Side-chain swaps in a nanobody against a DUF177 protein

The binder covers a patch of strands and adjoining loop on a DUF177 domain-containing protein from Myxococcia, where acidic, basic and nonpolar side chains lie close together. It is a 124-residue nanobody, numbered sequentially rather than by an antibody scheme. Every structure and effect here comes from comparing computed models, and none is measured.

Target: MDHRFVIDVHEVPTHEGSWVFPIPQEWGRGAFEGCEVEALEEPGELEVRVTKTGEGYLVEGRVRLTVAATCVRCLQPVPLEIDAPIAALYVPGPAGEPAGAGDDEAGEDEEPRPDDGPEVEHFQDHRLVLDSYVRDTVLLEVPMNPRCAVECRLPERPRGAS

Starting binder: QVQLQESGGGLVQPGGSLRLSCAASGRTFSTGILGWFRQAPGKGREFVASIGAAGDLIDYTDSVKGRFTISRDNAKNTMYLQMNNLKPEDTATYYCARGRPGINSHYVDGYDHWGQGTQVTVSS

Folding the sequences together gives this model.
């Protein structure tokens, strides 16, 4: 799978750097496949700052993108302007593998804790791949029940067609 | 076609202030990262400051932090560099530039459109 939002960690040689990426429609078509969301022709924009911290990299920035969602009432496309911050800590190691259950020896005396850390992602081969995180950030901004403005009513749609 | 033009340079005494402007034509100015670089005689261009399209994501080289302030006004297609408490080592030709997508914008290679430069001289 070709990824589009990739940062080589060798380009963060001291403390930090900044990147901008266009988010083309073709990326969105793949990323939102199977979702009730469509990428529009106008490209979006991803701006990030990457800061080296210990053995990981803190990625902070903003995703701006307009997508179309289906109105739950009239079934017409509704443009949604997404403008969301991102923040994730990328640590070395294979993705999808458990980090080692954390704390097996504390089973009987450990209290459950709320999830209070930044989003943690993994990287390999000196590559910070942001594609999945960007996709998830956009989808989190989409309402569960998208709809048109208040003027979207059934009597004003072609009733013969509906 | 993108054209960038700096203005506001000049001769100033140590401790003085100058405000540089970078005017652009076309739509490309309102997107992407913009930056300021400077070049002293006999040296390469060095990064001074950068600013993201929304006016955030602001970075400075260490030697100017606290003294220089970058800003942009996308409605006027203009970027600014306010330079306070100027020092002789700030003497250089200052350039504005537009960032390249996907390349670290703290480096010269991260920029693909450059202005002609404006001279700043800090001397007694």
């Amino acid at each position: 799978m070709d990824h589009r939002f990739v940062i080589d960690v060798h380009e963060v040689p001291t403390h930090e750097g900044s990147w901008v990426f266009p988010i083309p429609q073709e990326w969105g078509r793949g990323a939102f496949e199977g979702c009730e969301v469509e990428a529009l022709e106008e490209p979006g924009e991803l701006e990030v700052r990457v800061t080296k911290t210990g053995e990981g990299y803190l990625v902070e920035g903003r995703v701006r993108l307009t997508v179309a969602a289906t109105c739950v009432r009239c079934l017409q496309p509704v443009p949604l302007e997404i403008d969301a911050p991102i923040a994730a800590l990328y640590v070395p190691g294979p993705a999808g593998e458990p980090a080692g259950a954390g704390d097996d020896e504390a089973g009987e005396d450990e209290e459950p804790r709320p999830d209070d850390g930044p989003e943690v992602e993994h990287f390999q081969d000196h590559r910070l791949v942001l594609d999945s995180y960007v996709r998830d950030t956009v989808l989190l901004e989409v309402p569960m029940n998208p709809r048109c403005a208040v003027e979207c009513r059934l009597p004003e749609r072609p009733r013969g067609a509906s | 076609q993108v054209q960038l033009q700096e203005s506001g340079g000049g001769l100033v005494q140590p401790g003085g202030s100058l405000r540089l402007s970078c005017a652009a034509s076309g739509r490309t100015f309102s997107t992407g990262i913009l930056g300021w670089f400077r070049q002293a005689p006999g040296k390469g261009r060095e990064f001074v400051a950068s600013i993201g399209a929304a006016g955030d994501l602001i970075d400075y080289t260490d030697s100017v932090k606290g003294r220089f302030t970058i800003s942009r006004d996308n409605a006027k297609n203009t970027m600014y560099l306010q330079m306070n408490n100027l020092k002789p080592e700030d003497t250089a030709t200052y350039y504005c530039a537009r960032g390249r997508p996907g390349i670290n914008s703290h480096y010269v290679d991260g920029y693909d459109h450059w202005g002609q430069g404006t001279q700043v001289t800090v001397s007694s």

At the start, the binder's CDR2 loop lies against target Glu47 to Arg49, while CDR3 runs along target Glu16 to Pro22. Each mutant is built from and compared with the parent, the best design so far. Swaps are always in the binder.

Is swapping asparagine 104 to tyrosine, in CDR3, expected to strengthen or weaken binding?

Prediction: It weakens binding greatly. Asn104 hydrogen-bonds to the backbone of target Glu11 and Ser18 and rests against Gly17 and Trp19. The mutant has no reliable pose, plausibly because a bulky ring cannot replace a small amide that bridges two stretches of backbone.

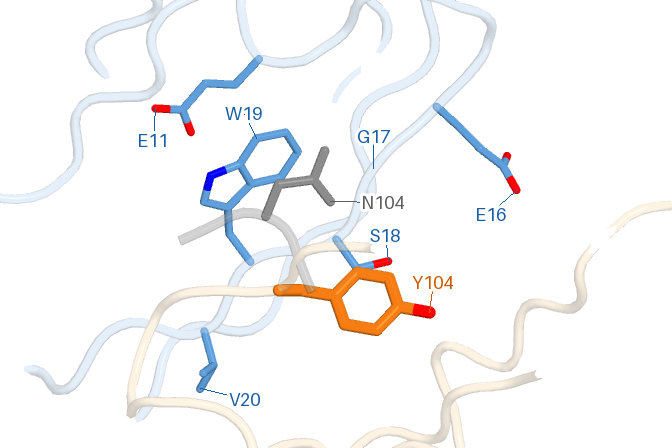
Asparagine 104 to tyrosine, overlaid on the parent's pose near target Glu11, Ser18 and Trp19, with the old side chain gray, the new one orange and the target blue. In every panel, a dashed line is a polar contact in that particular model; some don't hold up in repeat predictions, and the text doesn't count them.

Do alanine 53 to serine in CDR2 and serine 105 to asparagine in CDR3 leave binding unchanged?

Prediction: No, it drops sharply. Ala53 makes a backbone hydrogen bond to target Glu47, and Ser105 bonds to the backbone of target Ser18 through both main chain and side chain. The mutant's placement is uncertain, and either swap could be responsible.

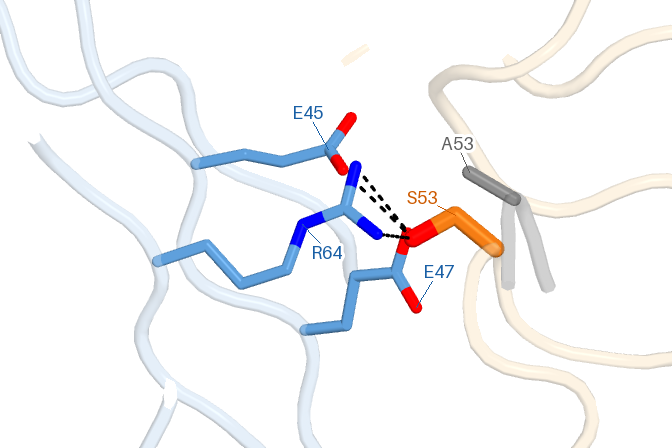
Alanine 53 to serine, with target Glu45, Glu47 and Arg64.

With glycine 102 to tryptophan and isoleucine 103 to valine, both in CDR3, does the mutant bind more or less avidly than the parent?

Prediction: Far less avidly. Gly102 pairs its backbone with target Val20, whereas Ile103 only grazes Ser18 and Trp19. No dependable pose emerges. Crowding from tryptophan is the likelier cause, though this pair cannot establish that.

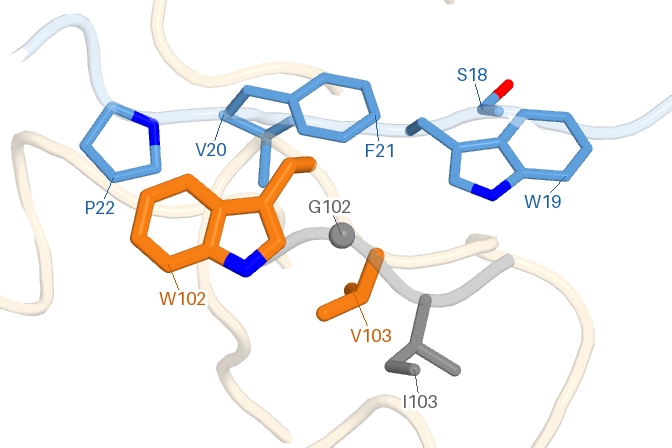
Glycine 102 to tryptophan and isoleucine 103 to valine, overlaid on the parent's pose beside target Ser18 to Pro22.

Is combining leucine 57 to tryptophan in CDR2 with isoleucine 103 to tyrosine harmful or helpful?

Prediction: Helpful, apparently. Trp57 keeps leucine's contacts with target Glu47, Val48 and Arg49, reaches Gly61, and adds a hydrogen bond to Ser18. Its broad ring offers both a packing surface and an NH donor. Tyr103, like isoleucine, hardly meets the target, so position 57 is the likelier source of the gain, although it is not tested alone.

The gain comes despite three losses: binder Ile33 leaves target Ser18, binder Ala53 loses its bond to Glu47, and binder His106 stops packing against Glu16. Both swaps enter the parent.

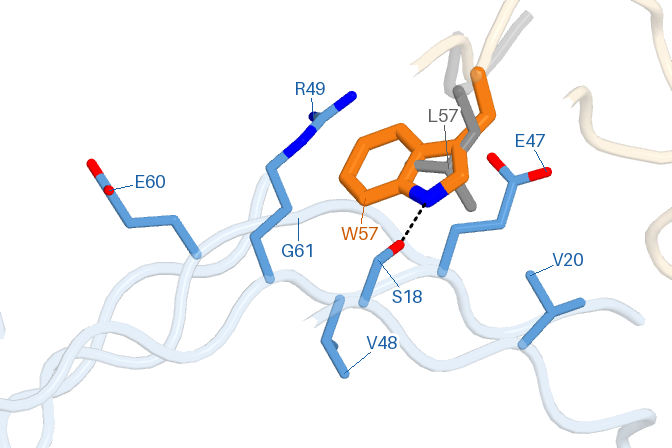
Leucine 57 to tryptophan, with the earlier binder overlaid on the mutant's pose near target Ser18, Glu47, Arg49 and Gly61.

Is the mutant with alanine 54 to serine in CDR2 and asparagine 104 to isoleucine better than the parent, worse, or the same?

Prediction: Much worse. Ala54 only brushes target Glu45 and Arg64, while Asn104 holds the backbone of Glu11 and Ser18. The model cannot place this mutant with confidence. Isoleucine's side chain makes no hydrogen bonds, which makes it the stronger suspect.

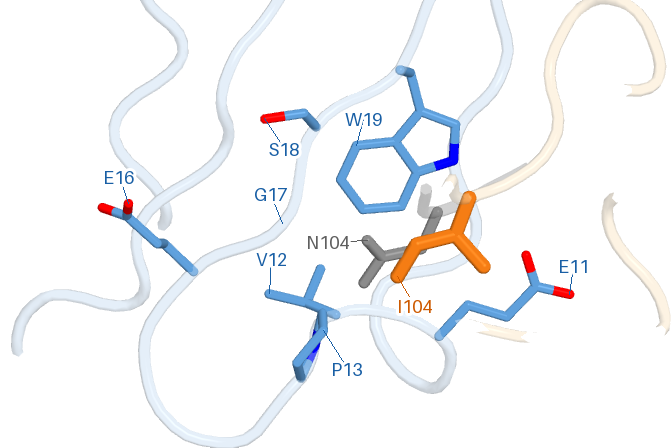
Asparagine 104 to isoleucine, with target Glu11, Pro13, Ser18 and Trp19.

Should isoleucine 58 to proline in CDR2, paired with tyrosine 103 to lysine, be a priority to make?

Prediction: No, binding falls. Pro58 retains the backbone hydrogen bond to target Arg49, and Lys103 stays as peripheral as tyrosine. However, binder Trp57 loses its bond to target Ser18 and picks up contact with Glu60. Proline's rigid ring may shift its neighbor, but the two swaps are not separated.

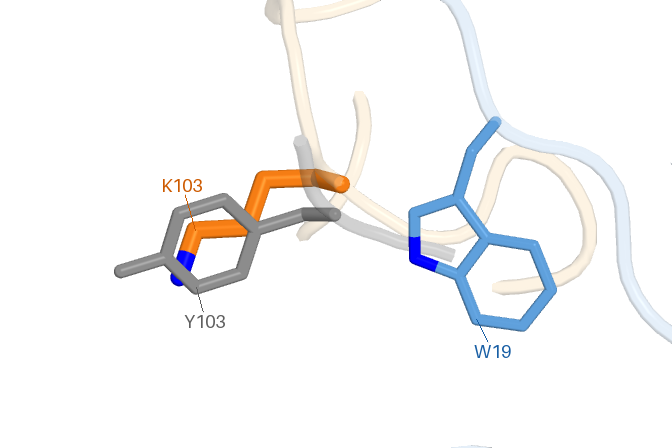
Tyrosine 103 to lysine, with target Trp19.

Do glycine 102 to isoleucine and asparagine 104 to tryptophan together strengthen or weaken binding?

Prediction: They weaken it severely. The parent uses these positions to hydrogen-bond to the backbone of target Val20, Glu11 and Ser18. Both swaps add bulk close to the target's main chain, and the second removes the amide. Either could account for the lack of a credible pose.

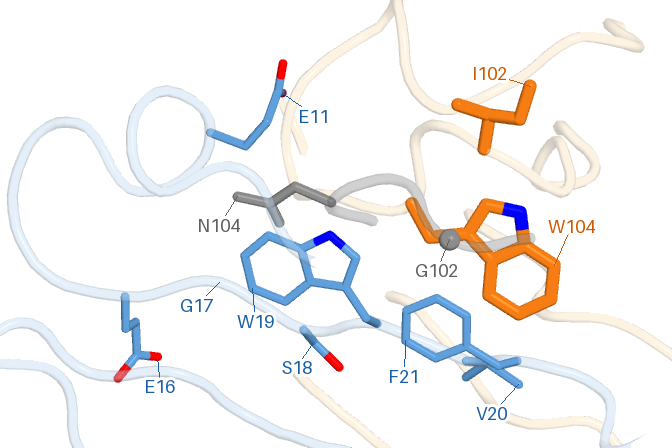
Glycine 102 to isoleucine and asparagine 104 to tryptophan, overlaid on the parent's pose near target Glu11, Ser18, Trp19 and Val20.

Does binding stay the same with aspartate 59 to arginine in CDR2 and asparagine 104 to phenylalanine?

Prediction: No, it falls steeply. Asp59 hydrogen-bonds to target Ser18 and forms a salt bridge with Arg49, so arginine would bring positive charge against positive charge. Phenylalanine also gives up the amide bonds at 104. The pose is unresolved, and the blame cannot be divided.

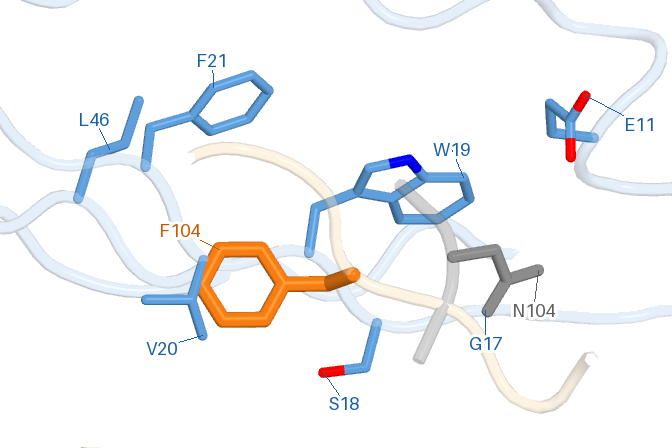
Asparagine 104 to phenylalanine, overlaid on the parent's pose near target Glu11, Ser18, Trp19 and Phe21.

Does the mutant with aspartate 56 to serine in CDR2 and glycine 102 to aspartate bind more or less avidly?

Prediction: Much less avidly. In this parent, Asp56 forms salt bridges with target Arg62 and Arg64, despite lying near the like-charged Glu47. Neutral serine cannot make those bridges, and Asp102 adds a side chain where the backbone meets target Val20. With no trustworthy pose, both remain possible causes.

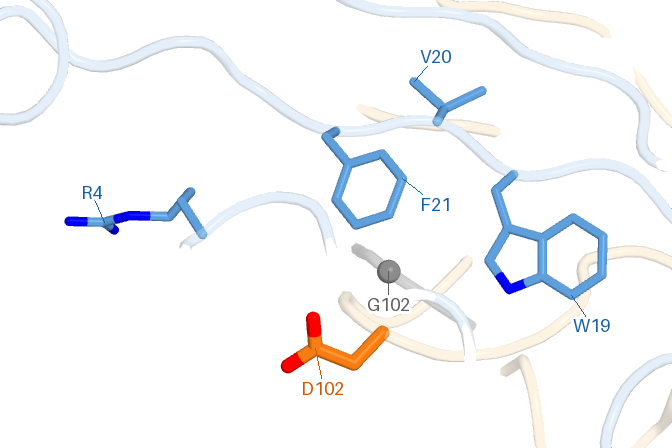
Glycine 102 to aspartate, overlaid on the parent's pose near target Arg4, Val20 and Phe21.

Are aspartate 56 to glutamate and tryptophan 57 to asparagine, taken together, harmful or helpful?

Prediction: Very harmful, apparently. Glutamate keeps the charge that pairs with target Arg62 and Arg64 but carries it farther out. Asparagine is too small to cover Glu47, Val48, Arg49 and Gly61 as tryptophan does. Lost packing is a reasonable guess, but the mutant has no settled pose to confirm it.

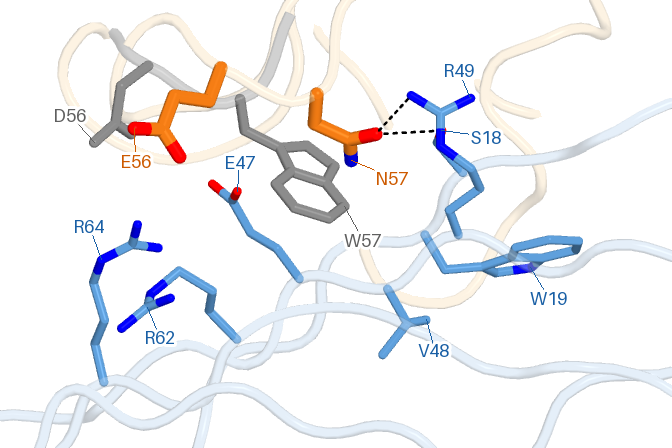
Aspartate 56 to glutamate and tryptophan 57 to asparagine, with target Ser18, Glu47, Arg49, Arg62 and Arg64.

With asparagine 104 to leucine and tyrosine 107 to tryptophan, both in CDR3, is binding better, worse, or the same?

Prediction: Far worse. Binder Tyr107 leans on target Pro13 in the parent, and the mutant's pose is too uncertain to show whether tryptophan does likewise. Leucine is close to asparagine in size but nonpolar, hinting that fit alone is insufficient at 104, though Trp107 may contribute.

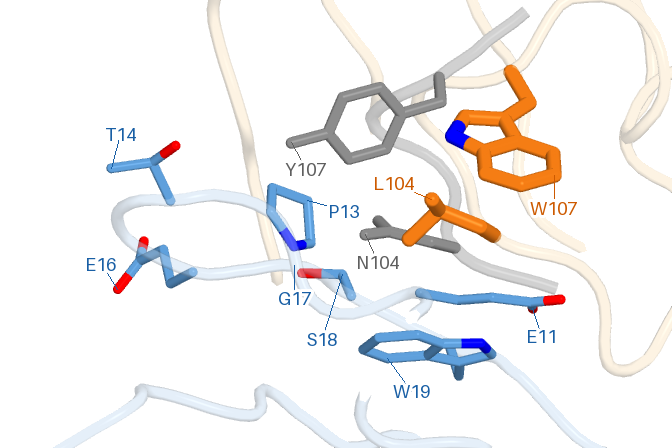
Asparagine 104 to leucine and tyrosine 107 to tryptophan, with target Glu11, Pro13, Ser18 and Trp19.

Does the combination of aspartate 56 to glutamate and asparagine 104 to isoleucine deserve priority?

Prediction: No, binding drops heavily. One swap lengthens the acid facing target Arg62 and Arg64, and the other removes the amide bonded to Glu11 and Ser18. Again no convincing pose appears. Ile104 has now fared badly with two different partners, so this says little about Glu56 itself.

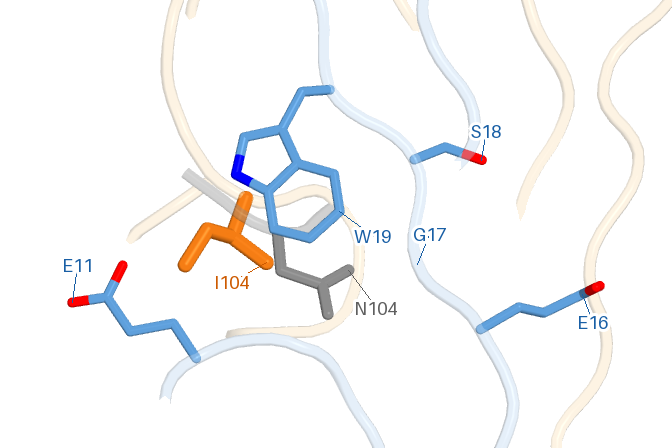
Asparagine 104 to isoleucine, with target Glu11 and Glu16 to Trp19.

Is serine 105 to leucine expected to strengthen or weaken binding?

Prediction: It strengthens binding. Leu105 gives up serine's side-chain hydrogen bond to target Ser18, keeps the bond between the two backbones, and packs against Ser18 and Trp19. Binder His106 also regains its packing against target Glu16.

This swap is made alone, so it earns the credit and joins the parent. Nonpolar contact seems worth more here than a hydroxyl, which would also fit the poor showing of the earlier mutant carrying polar Asn105.

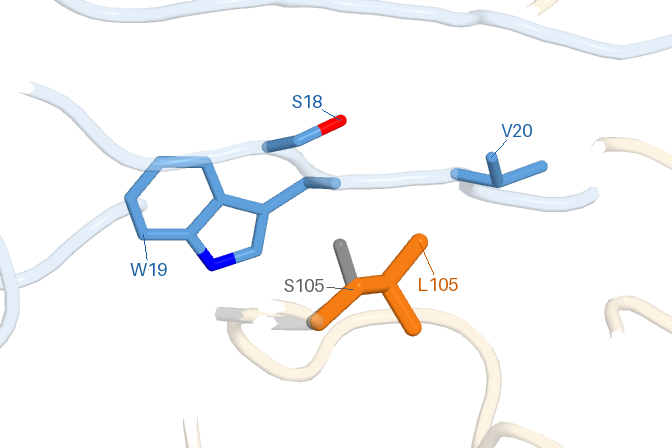
Serine 105 to leucine, with target Ser18, Trp19 and Val20.

Do proline 101 to isoleucine and glycine 102 to aspartate, both in CDR3, leave binding unchanged?

Prediction: No, it goes down a long way. Ile101 keeps proline's contact with target Pro22 and adds Val20. Asp102 retains the backbone bond to Val20, touches Phe21 and forms a salt bridge with Arg4. Binder Trp57 gains contact with target Glu60 and binder Asp59 packs against Arg49, but Trp57 loses its bond to Ser18.

These mostly added contacts do not explain so large a fall. The proline and glycine may support a loop shape that their replacements strain.

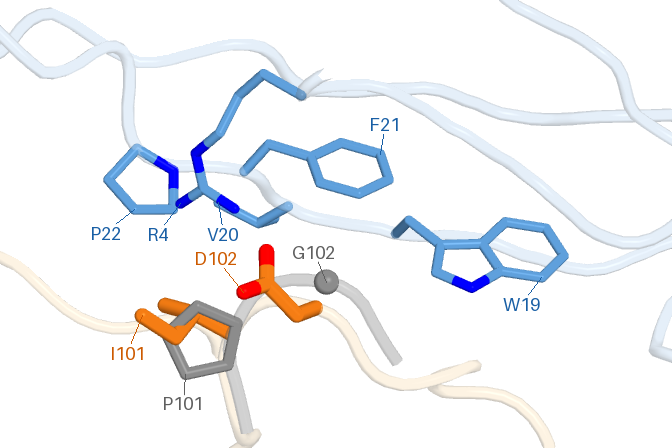
Proline 101 to isoleucine and glycine 102 to aspartate, with target Arg4, Val20, Phe21 and Pro22.

Does the mutant with alanine 54 to arginine and tyrosine 107 to threonine bind more or less avidly than the parent?

Prediction: More avidly. Arg54 lies against target Arg64, which alanine scarcely reaches, while Thr107 gives up tyrosine's contact with Pro13 and finds no steady replacement. Binder His106 adds packing against target Ser18, and binder Asp56 loses its salt bridge to Arg62.

Arginines can stack despite their like charges, especially with acids nearby, but the contacts offer no clear explanation and neither swap is tested alone. Both are carried forward.

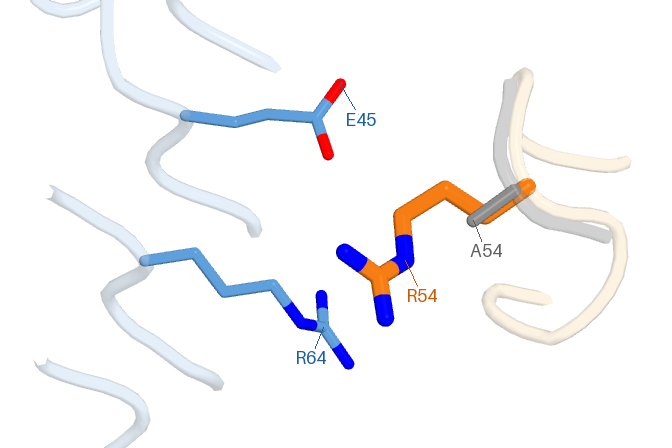
Alanine 54 to arginine, with target Glu45 and Arg64.

Is tyrosine 103 to aspartate, together with asparagine 104 to valine, harmful or helpful?

Prediction: Strongly harmful, apparently. Tyr103 only skims target Ser18 and Trp19, whereas valine removes the side-chain bonds to Glu11 and Ser18. The mutant cannot be placed reliably. That matches the earlier swaps at 104, although the new charge at 103 may add to the cost.

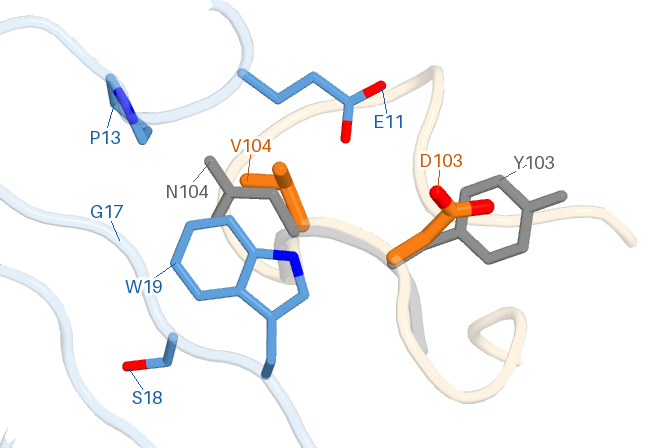
Tyrosine 103 to aspartate and asparagine 104 to valine, with target Glu11, Pro13, Ser18 and Trp19.

Is asparagine 104 to methionine better than the parent, worse, or the same?

Prediction: Worse. Met104 settles against target Pro13, Gly17 and Trp19, but both hydrogen bonds to Glu11 and Ser18 disappear, and binder His106 loses its packing against Glu16. Methionine's flexibility may let it fit, yet the extra packing does not appear to repay the lost bonds.

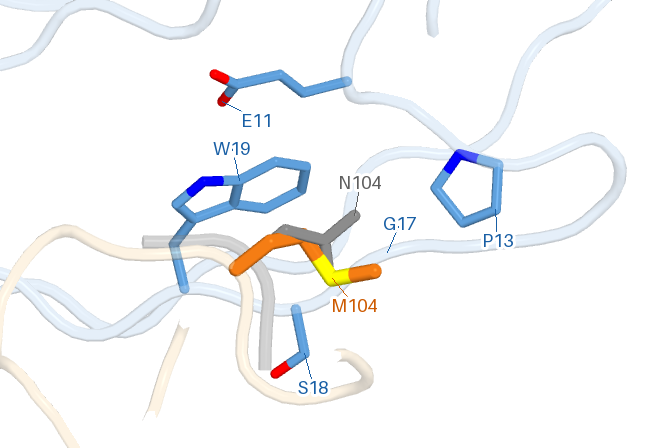
Asparagine 104 to methionine, with target Glu11, Pro13, Gly17, Ser18 and Trp19.

The best design overall carries alanine 54 to arginine, leucine 57 to tryptophan, isoleucine 103 to tyrosine, serine 105 to leucine and tyrosine 107 to threonine. It is predicted to bind far better than the starting nanobody, and its interface is modelled with confidence.

Final binder: QVQLQESGGGLVQPGGSLRLSCAASGRTFSTGILGWFRQAPGKGREFVASIGARGDWIDYTDSVKGRFTISRDNAKNTMYLQMNNLKPEDTATYYCARGRPGYNLHTVDGYDHWGQGTQVTVSS

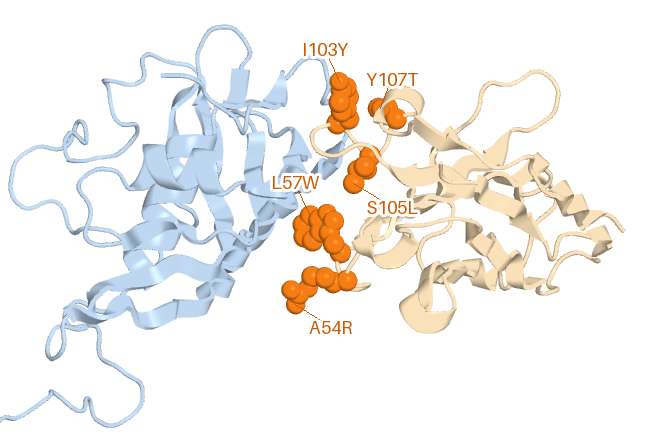
The final complex, with the target pale blue, the binder pale orange and the side chains changed from the start as orange spheres.

The predictions favor a binder whose CDR3 hydrogen-bonds along the target's backbone, with Gly102 meeting Val20, Leu105 meeting Ser18 and His106 meeting Glu16. Position 104 wants asparagine's small amide to link target Glu11 and Ser18, and every aromatic or nonpolar replacement tried fares worse. Position 105 benefits from a nonpolar side chain against target Trp19. Pro101 and Gly102 are best kept, although they are changed only in paired swaps.

In CDR2, the models favor a large aromatic with a hydrogen-bond donor at 57, covering target Glu47 to Arg49 and reaching Ser18, flanked by aspartates at 56 and 59 that pair with target Arg64 and Arg49. Arg54, Tyr103 and Thr107 belong to improved mutants, but their separate worth is unknown. The predictions argue against trading away the amide at 104 and, less directly, against adding a side chain at 102, placing proline at 58, shrinking 57 or removing the negative charge at 56 or 59.